The target is a DUF2019 domain-containing protein from Bacteroides.

Target sequence: METLEKIKVDFEKFAIEQSCAFAEGEGKKTNRFHKKIQLLHKQAKELDCINVFESFLDNKNENVMLWASIFCLEISPKLAWKNLVNLSHSSEPIISLSAKATLDSLRKGR

Starting antibody Fv, each chain numbered sequentially: VH: EVQLQQSGPELVKPGASVKISCKTSGYTPIGVFMYWVKQSLGKSLEWIGGNDSLNDETTYKQFFKGKATLTVDKSSSTAYMELRSLTSEDSAVYYCARIDYEPGLYGHFWGQGTSVTVSS VL: DIVMTQSQKFMSTSVGDRVSVTCKSSQNIDNDLAWYQQKPGQSPKALIYSASLRYSGVPDHFTGSGSGTDFTLTISNVQSADLAEYFCQQDDDDLYTFGGGTKLEIK

This is the structural model for those sequences.
Amino acid sequence: METLEKIKVDFEKFAIEQSCAFAEGEGKKTNRFHKKIQLLHKQAKELDCINVFESFLDNKNENVMLWASIFCLEISPKLAWKNLVNLSHSSEPIISLSAKATLDSLRKGR
Amino acid sequence: EVQLQQSGPELVKPGASVKISCKTSGYTPIGVFMYWVKQSLGKSLEWIGGNDSLNDETTYKQFFKGKATLTVDKSSSTAYMELRSLTSEDSAVYYCARIDYEPGLYGHFWGQGTSVTVSS
Amino acid sequence: DIVMTQSQKFMSTSVGDRVSVTCKSSQNIDNDLAWYQQKPGQSPKALIYSASLRYSGVPDHFTGSGSGTDFTLTISNVQSADLAEYFCQQDDDDLYTFGGGTKLEIK
């Protein structure tokens, strides 16, 4: 309960902070938040609660939505894929290129 | 698939310089960190320095400042390391490596290594 | 500078065994620790980042654990393909420091 809520709060916070770091050209900080987000995913997987990320599939922040869509590809594949397609057209190059590259990887059987 | 292809072996005389290339193929994200590592025979790995693609900043380990110069040519997807004033202590295998840190694309890739032998 | 120490230079084991490679840092580095495998004649291959996260394609019989100053790479059900040298690395500083390596021999 409290652990699941902390995962959700930290996930949204870290994804937002990562997008800010990326926009400011802070590559080391961007990578640090990437690692922190991945640790939350591992924790959620160990608790069998990947579904906590589903509530972010319609988040207003494109980087939060991007991460949530990646994490939810197995449990909400249609919505996650639709999000990735939409994000591939984002006016933010880091979002659009990351979404496009993710889609290309999935098409190749990643 | 991401691949890092390094230039071939170098046999050089003391005092000379050498420039090693590392060409990447496959997908190249916006957020990458390219770096170089030295491995002397029978020894551990030594981090030389690296370049962050987001701000084009290059960082060197203090020991390698003045010995190594790292550059990146983004148009050809090629990183370079120049080693100058070579001595026998510079004989080693040199690796390039790349960390991709964009969402959904996290990866860590190594080149095949470039042997540098400094002999008199 | 942070010093990464792998106290065992060599370890010998048998196929099917469980082996643990240890690494100590000279100061607290939280979970900022990576593990690499280098097979004879090959370049290093990244196995673990953030102390416990496997890179894509890394078999799940490699498990990273620990935090702070004491870290362990556990190889369960060792296979002949695991013959390699294993390096730890502090990976959250501008000066990325490697351990001295542990060579795993398989009898």

All structures and binding outcomes here are predictions, untested by experiment.

The first mutant is VH p.Tyr106Leu + VL p.Leu53Val + VL p.Asp91Lys + VL p.Asp93Ser. In the starting design, the initial baseline, VH Tyr106 hydrogen-bonds to target Asn31 and rests on His34, while VL Leu53 lies against target Gln38, Leu39 and Lys42. VL Asp91 holds target Lys35 by a salt bridge and a backbone hydrogen bond, and VL Asp93 grazes target Lys28. The mutant comes out far behind in the prediction. It cannot be placed reliably on the target, but lysine facing lysine plausibly turns attraction into repulsion.

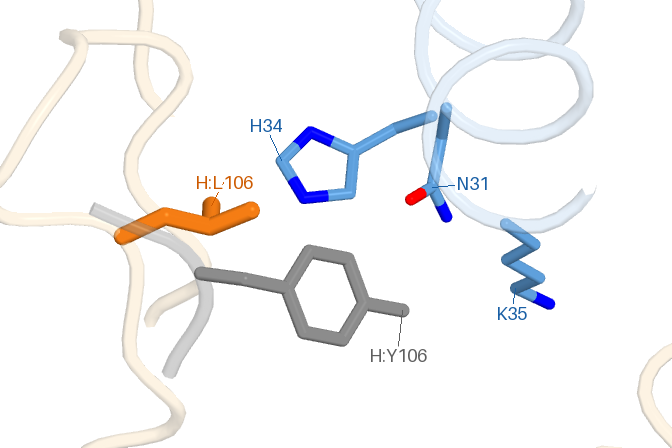
VH p.Tyr106Leu is overlaid on the baseline pose near target Asn31, His34 and Lys35, with the old side chain gray, the new orange and the target residues blue. The close-ups each come from a single predicted structure, whose polar contacts are dashed; a bond that most other predictions lack is treated as absent in the text.

In VH p.Met34Ile + VL p.Asp92Tyr, the original methionine has no stable target contact, and the aspartate pairs with target Arg32. This mutant is expected to be a much weaker binder. The tyrosine holds Arg32 through a backbone hydrogen bond, VL Asp94 settles against target Lys28, and VH Tyr27 leaves target Ala101. The lost contacts may matter in this setting, though they hardly explain so large a drop.

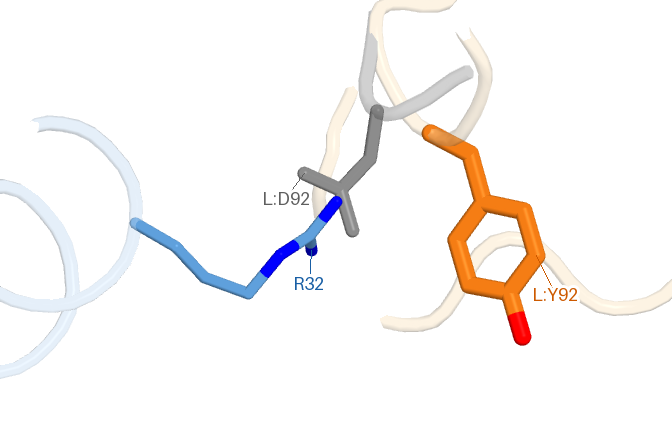
VL p.Asp92Tyr is shown beside target Arg32.

Next comes VH p.Ile30Phe + VH p.Leu54Met + VH p.Gly104Asp + VH p.Leu105Lys. VH Ile30 touches target Phe22, Pro93 and Leu97, and VH Leu54 covers target Phe22, Gly25 and Gly27. VH Gly104 skims target His34, Trp67, Ile70 and Thr102, while VH Leu105 meets target Ala101. By the model, the mutant is far less likely to bind. Phenylalanine shifts to target Ile94 and Ser98 and methionine keeps the old partners, but the charged residues make little contact. Placing charges beside a largely nonpolar surface probably costs hydration without repayment.

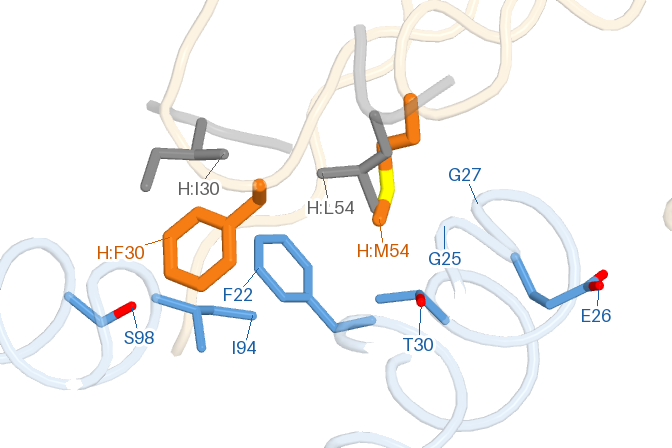
VH p.Ile30Phe + VH p.Leu54Met appear with target Phe22, Gly25, Gly27, Ile94 and Ser98.

VH p.Met34Ile + VH p.Ile99Leu + VH p.Glu102Phe replaces two residues without lasting target contacts and a glutamate that touches target Ile94, hydrogen-bonds to Ser98 and reaches His34 through its backbone. The mutant comes out ahead in the prediction and becomes the baseline. Phenylalanine lies on target Ile94 and Leu97, and VH Leu99 brushes target Asn31. VL Asn31 gains target Leu39, and VL Asp32 pairs with target Lys35. A nonpolar ring likely suits the aliphatic patch better than a carboxylate, although the three changes share the credit.

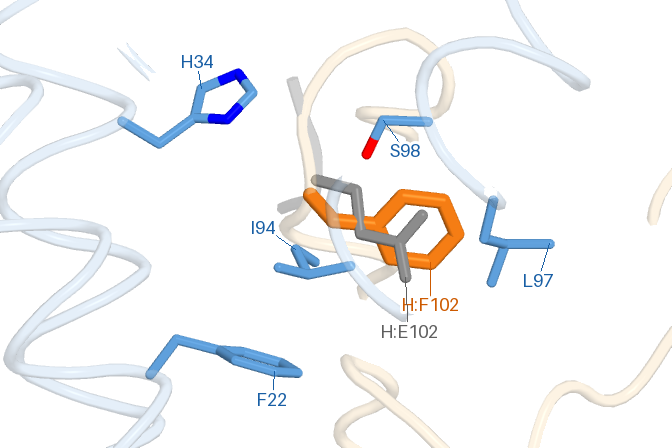
VH p.Glu102Phe is shown among target Phe22, His34, Ile94, Leu97 and Ser98.

The fifth mutant is VH p.Pro103Val + VH p.Tyr106Ser + VL p.Asp91Trp + VL p.Asp94Glu. The proline sits against target Leu66, Trp67, Ile94 and Ser98, the tyrosine engages target Asn31 and His34, and the aspartates pair with target Lys35 and Lys28, respectively. A much weaker binder is expected. Valine retains Leu66, Trp67 and a backbone hydrogen bond to Ser98, and serine bonds to His34, but both salt bridges disappear. Their loss, with that of the tyrosine ring, is a likely cause.

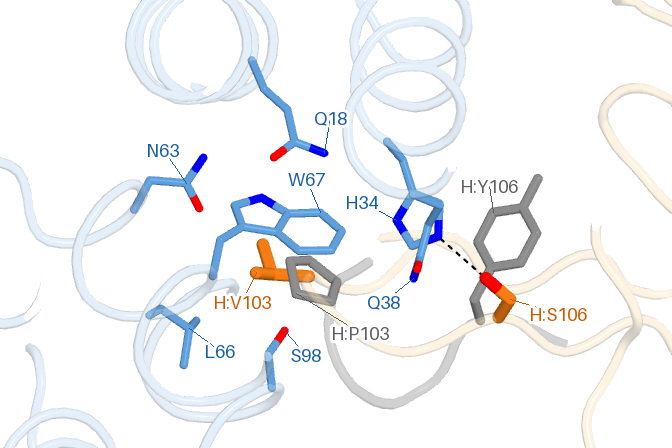
VH p.Pro103Val + VH p.Tyr106Ser appear with target His34, Leu66, Trp67 and Ser98.

VH p.Asp52Glu + VH p.Leu54Gln + VH p.Pro103Ser + VL p.Asp91Asn alters the same proline and the same partner of target Lys35. VH Asp52 only grazes target Gly27 and Lys28, while VH Leu54 covers target Phe22 and Gly25. The prediction puts this mutant far behind. Glutamate reaches Gly27, but glutamine keeps only Phe22, serine keeps only target Trp67, and asparagine cannot form the salt bridge. Reduced nonpolar packing and the missing charge probably both contribute.

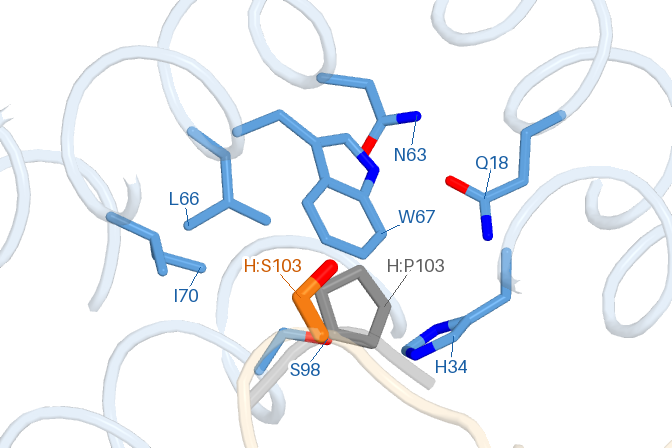
VH p.Pro103Ser is shown near target His34, Leu66, Trp67, Ile70 and Ser98.

In VH p.Thr28Ile + VL p.Asp92Tyr + VL p.Tyr96Leu, the threonine has no regular target partner, the aspartate pairs with target Arg32, and the outgoing tyrosine brushes target Lys28. The mutant comes out about level with the baseline in the prediction and is not kept. None of the new residues holds a target contact, suggesting that this salt bridge is dispensable here.

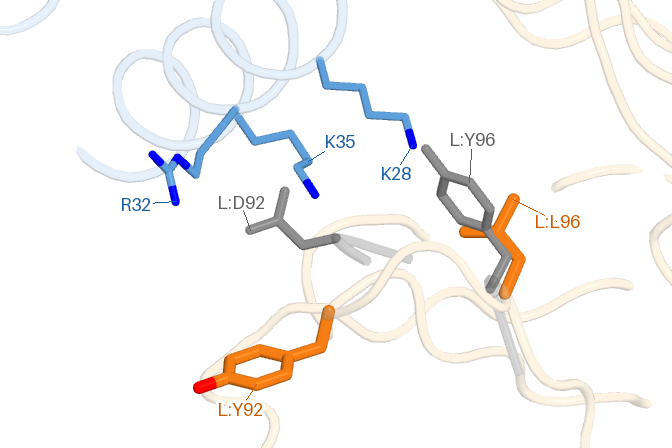
VL p.Asp92Tyr + VL p.Tyr96Leu appear with target Lys28, Arg32 and Lys35.

VH p.Gly104Gln + VL p.Ser50Asp + VL p.Asp92Glu follows. The glycine skims target Ile70, Ser98, Ala101 and Thr102, the serine touches target Leu39, and the aspartate pairs with target Arg32. The model makes this mutant much less likely to bind. Glutamine presses on Ile70, the new aspartate moves to target Lys35, and glutamate finds no partner. VH Tyr101, Phe102 and Tyr106 lose their respective contacts with target Thr30, Ile94 and Asn31, so replacing the glycine may displace their loop, CDR-H3.

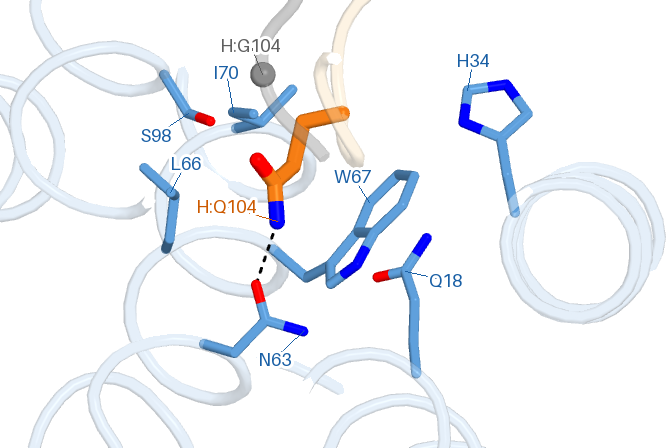
VH p.Gly104Gln is shown near target His34, Trp67, Ile70 and Ser98, with the old binder overlaid on the new pose.

VL p.Asp92Tyr + VL p.Leu95Val exchanges the partner of target Arg32 and a leucine with no persistent target contact. Predicted binding is essentially unchanged, and the baseline stands. Neither replacement engages the target, and VL Asp94 loses its salt bridge to target Lys28, so that pair also seems to contribute little.

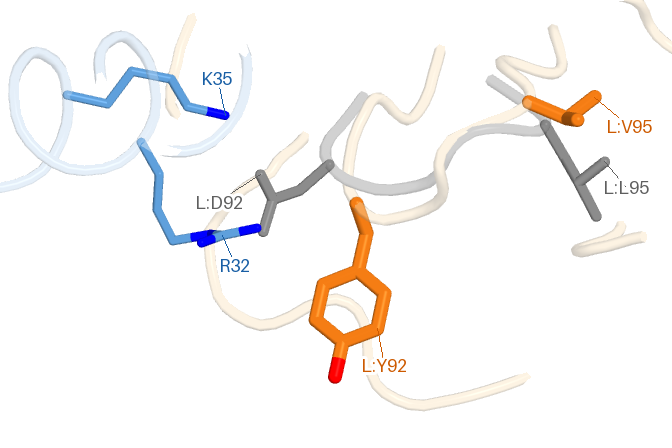
VL p.Asp92Tyr + VL p.Leu95Val appear with target Arg32 and Lys35.

VH p.Val32Thr + VL p.Asp92Tyr + VL p.Tyr96Leu replaces a valine without a steady partner, along with the residues facing target Arg32 and Lys28. By the model, it is about as likely to bind as the baseline, which stays. VL Tyr92 makes a backbone hydrogen bond to target Lys28, apparently to no net benefit, and the other replacements remain unengaged.

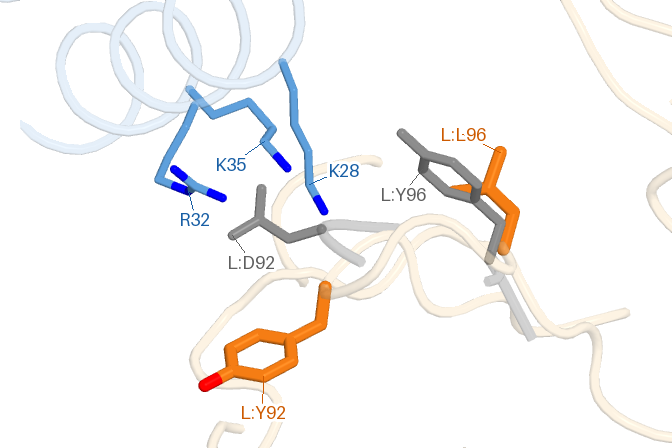
VL p.Asp92Tyr + VL p.Tyr96Leu are drawn beside target Lys28, Arg32 and Lys35.

The eleventh mutant is VH p.Leu54Ile + VH p.Tyr101Thr + VL p.Asp92Glu. The leucine covers target Phe22 and Gly25, the tyrosine spans target Gly27, Thr30 and Asn31, and the aspartate pairs with target Arg32. It is expected to be a weaker binder. Isoleucine adds Gly27 to the old contacts, glutamate loses Arg32, and threonine packs only against Asn31, with a backbone hydrogen bond to target His34. A small side chain probably cannot replace the ring's broad coverage.

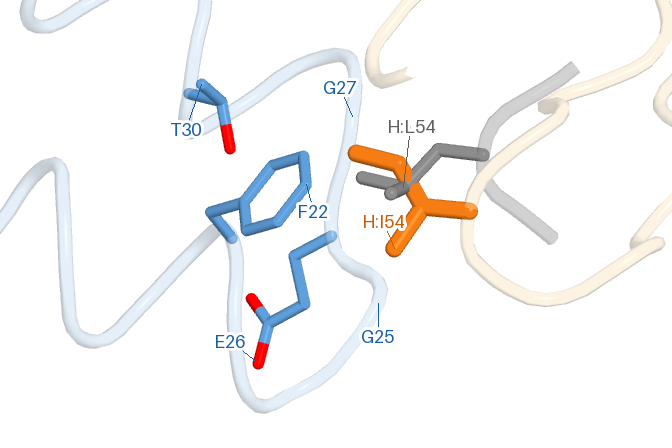
VH p.Leu54Ile is shown with target Phe22, Gly25, Glu26, Gly27 and Thr30.

In VH p.Thr28Ile + VH p.Glu57Lys + VL p.Asp92Tyr + VL p.Tyr96Leu, neither original VH residue has a stable target contact, while the VL residues pair with target Arg32 and brush target Lys28. The mutant comes out ahead in the prediction, and all four changes enter the baseline. Only the new tyrosine touches the target, lightly, at Arg32. VH p.Glu57Lys alone separates this mutant from the seventh, so it appears decisive in this combination, although no direct contact explains why.

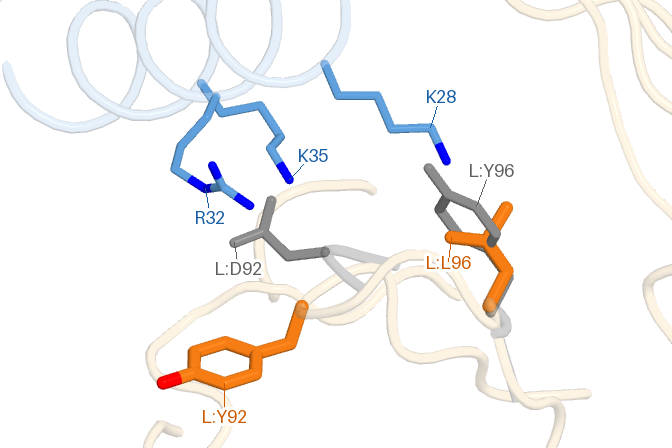
Target Lys28, Arg32 and Lys35 are drawn around VL p.Asp92Tyr + VL p.Tyr96Leu.

VH p.Leu54Tyr + VL p.Leu53Thr replaces two leucines, the first on target Phe22 and Gly25, the second on target Gln38, Leu39 and Lys42. Binding is far less likely, by the model. No dependable pose emerges, so the cause is uncertain: tyrosine may crowd the target's loop, and threonine may be too short and polar to cover Leu39.

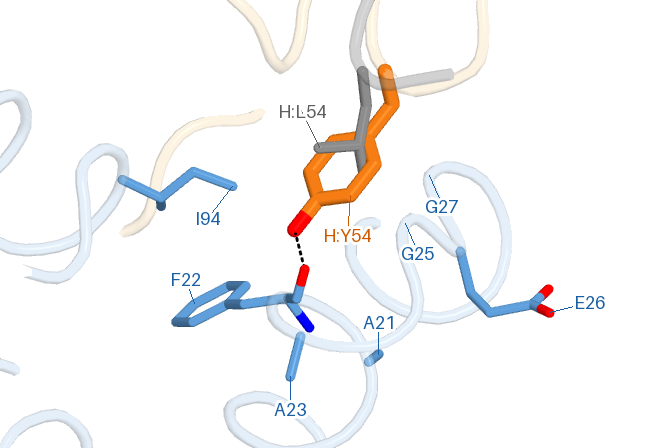
VH p.Leu54Tyr is shown near target Phe22, Gly25, Gly27 and Ile94.

VH p.Phe102Leu + VH p.Pro103Val alters neighbors in CDR-H3. The phenylalanine touches target Phe22, Ile94 and Leu97, and the proline meets target Leu66, Trp67, Ile94 and Ser98. This mutant is expected to be a stronger binder and becomes the baseline. Leucine retains Phe22 and Ile94, while valine fits against target His34, Trp67 and Ile70 and preserves the backbone hydrogen bond to Ser98. The pair may fit this nonpolar surface better, and the fifth mutant's setback probably reflects the context in which valine appears there.

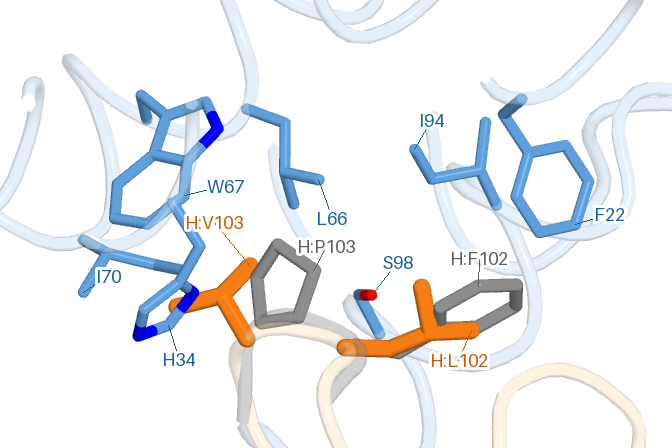
VH p.Phe102Leu + VH p.Pro103Val appear among target Phe22, His34, Trp67, Ile70, Ile94 and Ser98.

VH p.Tyr101Asp + VL p.Tyr92Ser removes the ring lying over target Gly27, Thr30 and Asn31, and a tyrosine whose backbone now bonds to target Arg32. The mutant falls far behind in the prediction. Aspartate hydrogen-bonds to target Asn31 and His34, but serine is unengaged, and VH Ile30, Leu54 and Leu102 all leave target Phe22. The new polar bonds seemingly cannot repay the lost packing.

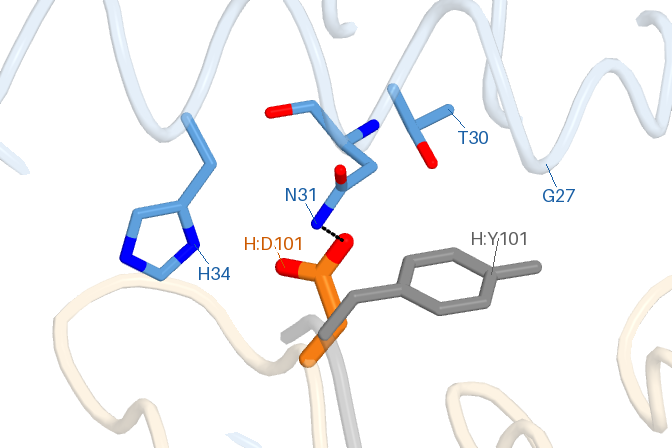
VH p.Tyr101Asp is shown with target Gly27, Thr30, Asn31 and His34.

VH p.Asp52Trp + VH p.Tyr101Gln + VL p.Ser52Leu replaces that same ring, an aspartate grazing target Gly27 and Lys28, and a serine on target Lys42. A weaker binder is expected. Tryptophan covers target Gly27, Lys28 and Asn31, leucine adds target Leu39, and glutamine hydrogen-bonds to the Gly27 backbone and, through its own backbone, to target His34. VH Val103 loses its bond to target Ser98, which, with the missing tyrosine, may outweigh these gains.

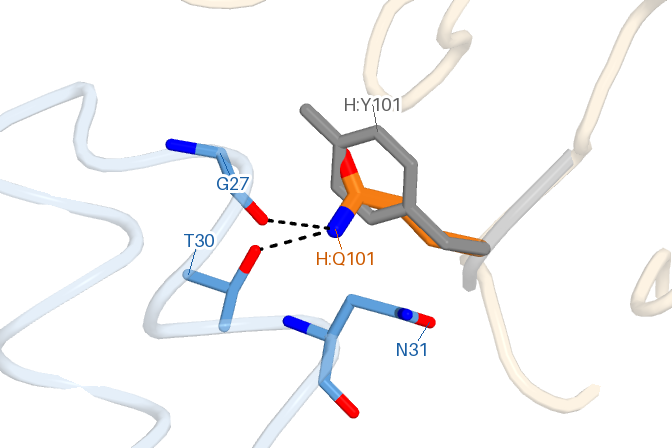
VH p.Tyr101Gln is shown with target Gly27, Thr30 and Asn31.

The best design is the fourteenth mutant, far ahead of the start in the prediction. It carries VH p.Thr28Ile + VH p.Met34Ile + VH p.Glu57Lys + VH p.Ile99Leu + VH p.Glu102Leu + VH p.Pro103Val + VL p.Asp92Tyr + VL p.Tyr96Leu.

Final sequence: VH: EVQLQQSGPELVKPGASVKISCKTSGYIPIGVFIYWVKQSLGKSLEWIGGNDSLNDKTTYKQFFKGKATLTVDKSSSTAYMELRSLTSEDSAVYYCARLDYLVGLYGHFWGQGTSVTVSS VL: DIVMTQSQKFMSTSVGDRVSVTCKSSQNIDNDLAWYQQKPGQSPKALIYSASLRYSGVPDHFTGSGSGTDFTLTISNVQSADLAEYFCQQDYDDLLTFGGGTKLEIK

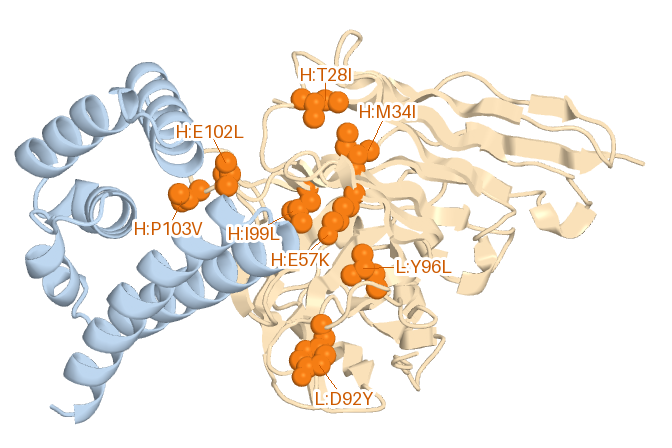
The final complex shows the target in pale blue, the binder in pale orange and the side chains that differ from the start as orange spheres.

Against this target, the predictions favor a nonpolar center in CDR-H3: leucine at VH 102 against target Phe22 and Ile94, and valine at VH 103 against target His34, Trp67 and Ile70, with its backbone bonded to Ser98. They favor keeping glycine at VH 104, leucine at VH 105, and tyrosines at VH 101 and 106 along the target helix bearing Asn31. Aliphatic side chains complete the packing, with VH Ile30 and Leu54 on target Phe22 and VL Leu53 on target Leu39.

Among the charges, the favored designs keep VL Asp32 and Asp91 opposite target Lys35 and, for reasons unexplained, lysine at VH 57. The salt bridges from VL 92 and 94 appear expendable. Combinations that remove the charge partner at VL 91, shrink the two VH tyrosines or put polar side chains at VH 103 to 105 all fare worse. Because those changes come in groups, individual blame remains uncertain, but the predictions generally favor preserving broad packing over trading it for additional hydrogen bonds.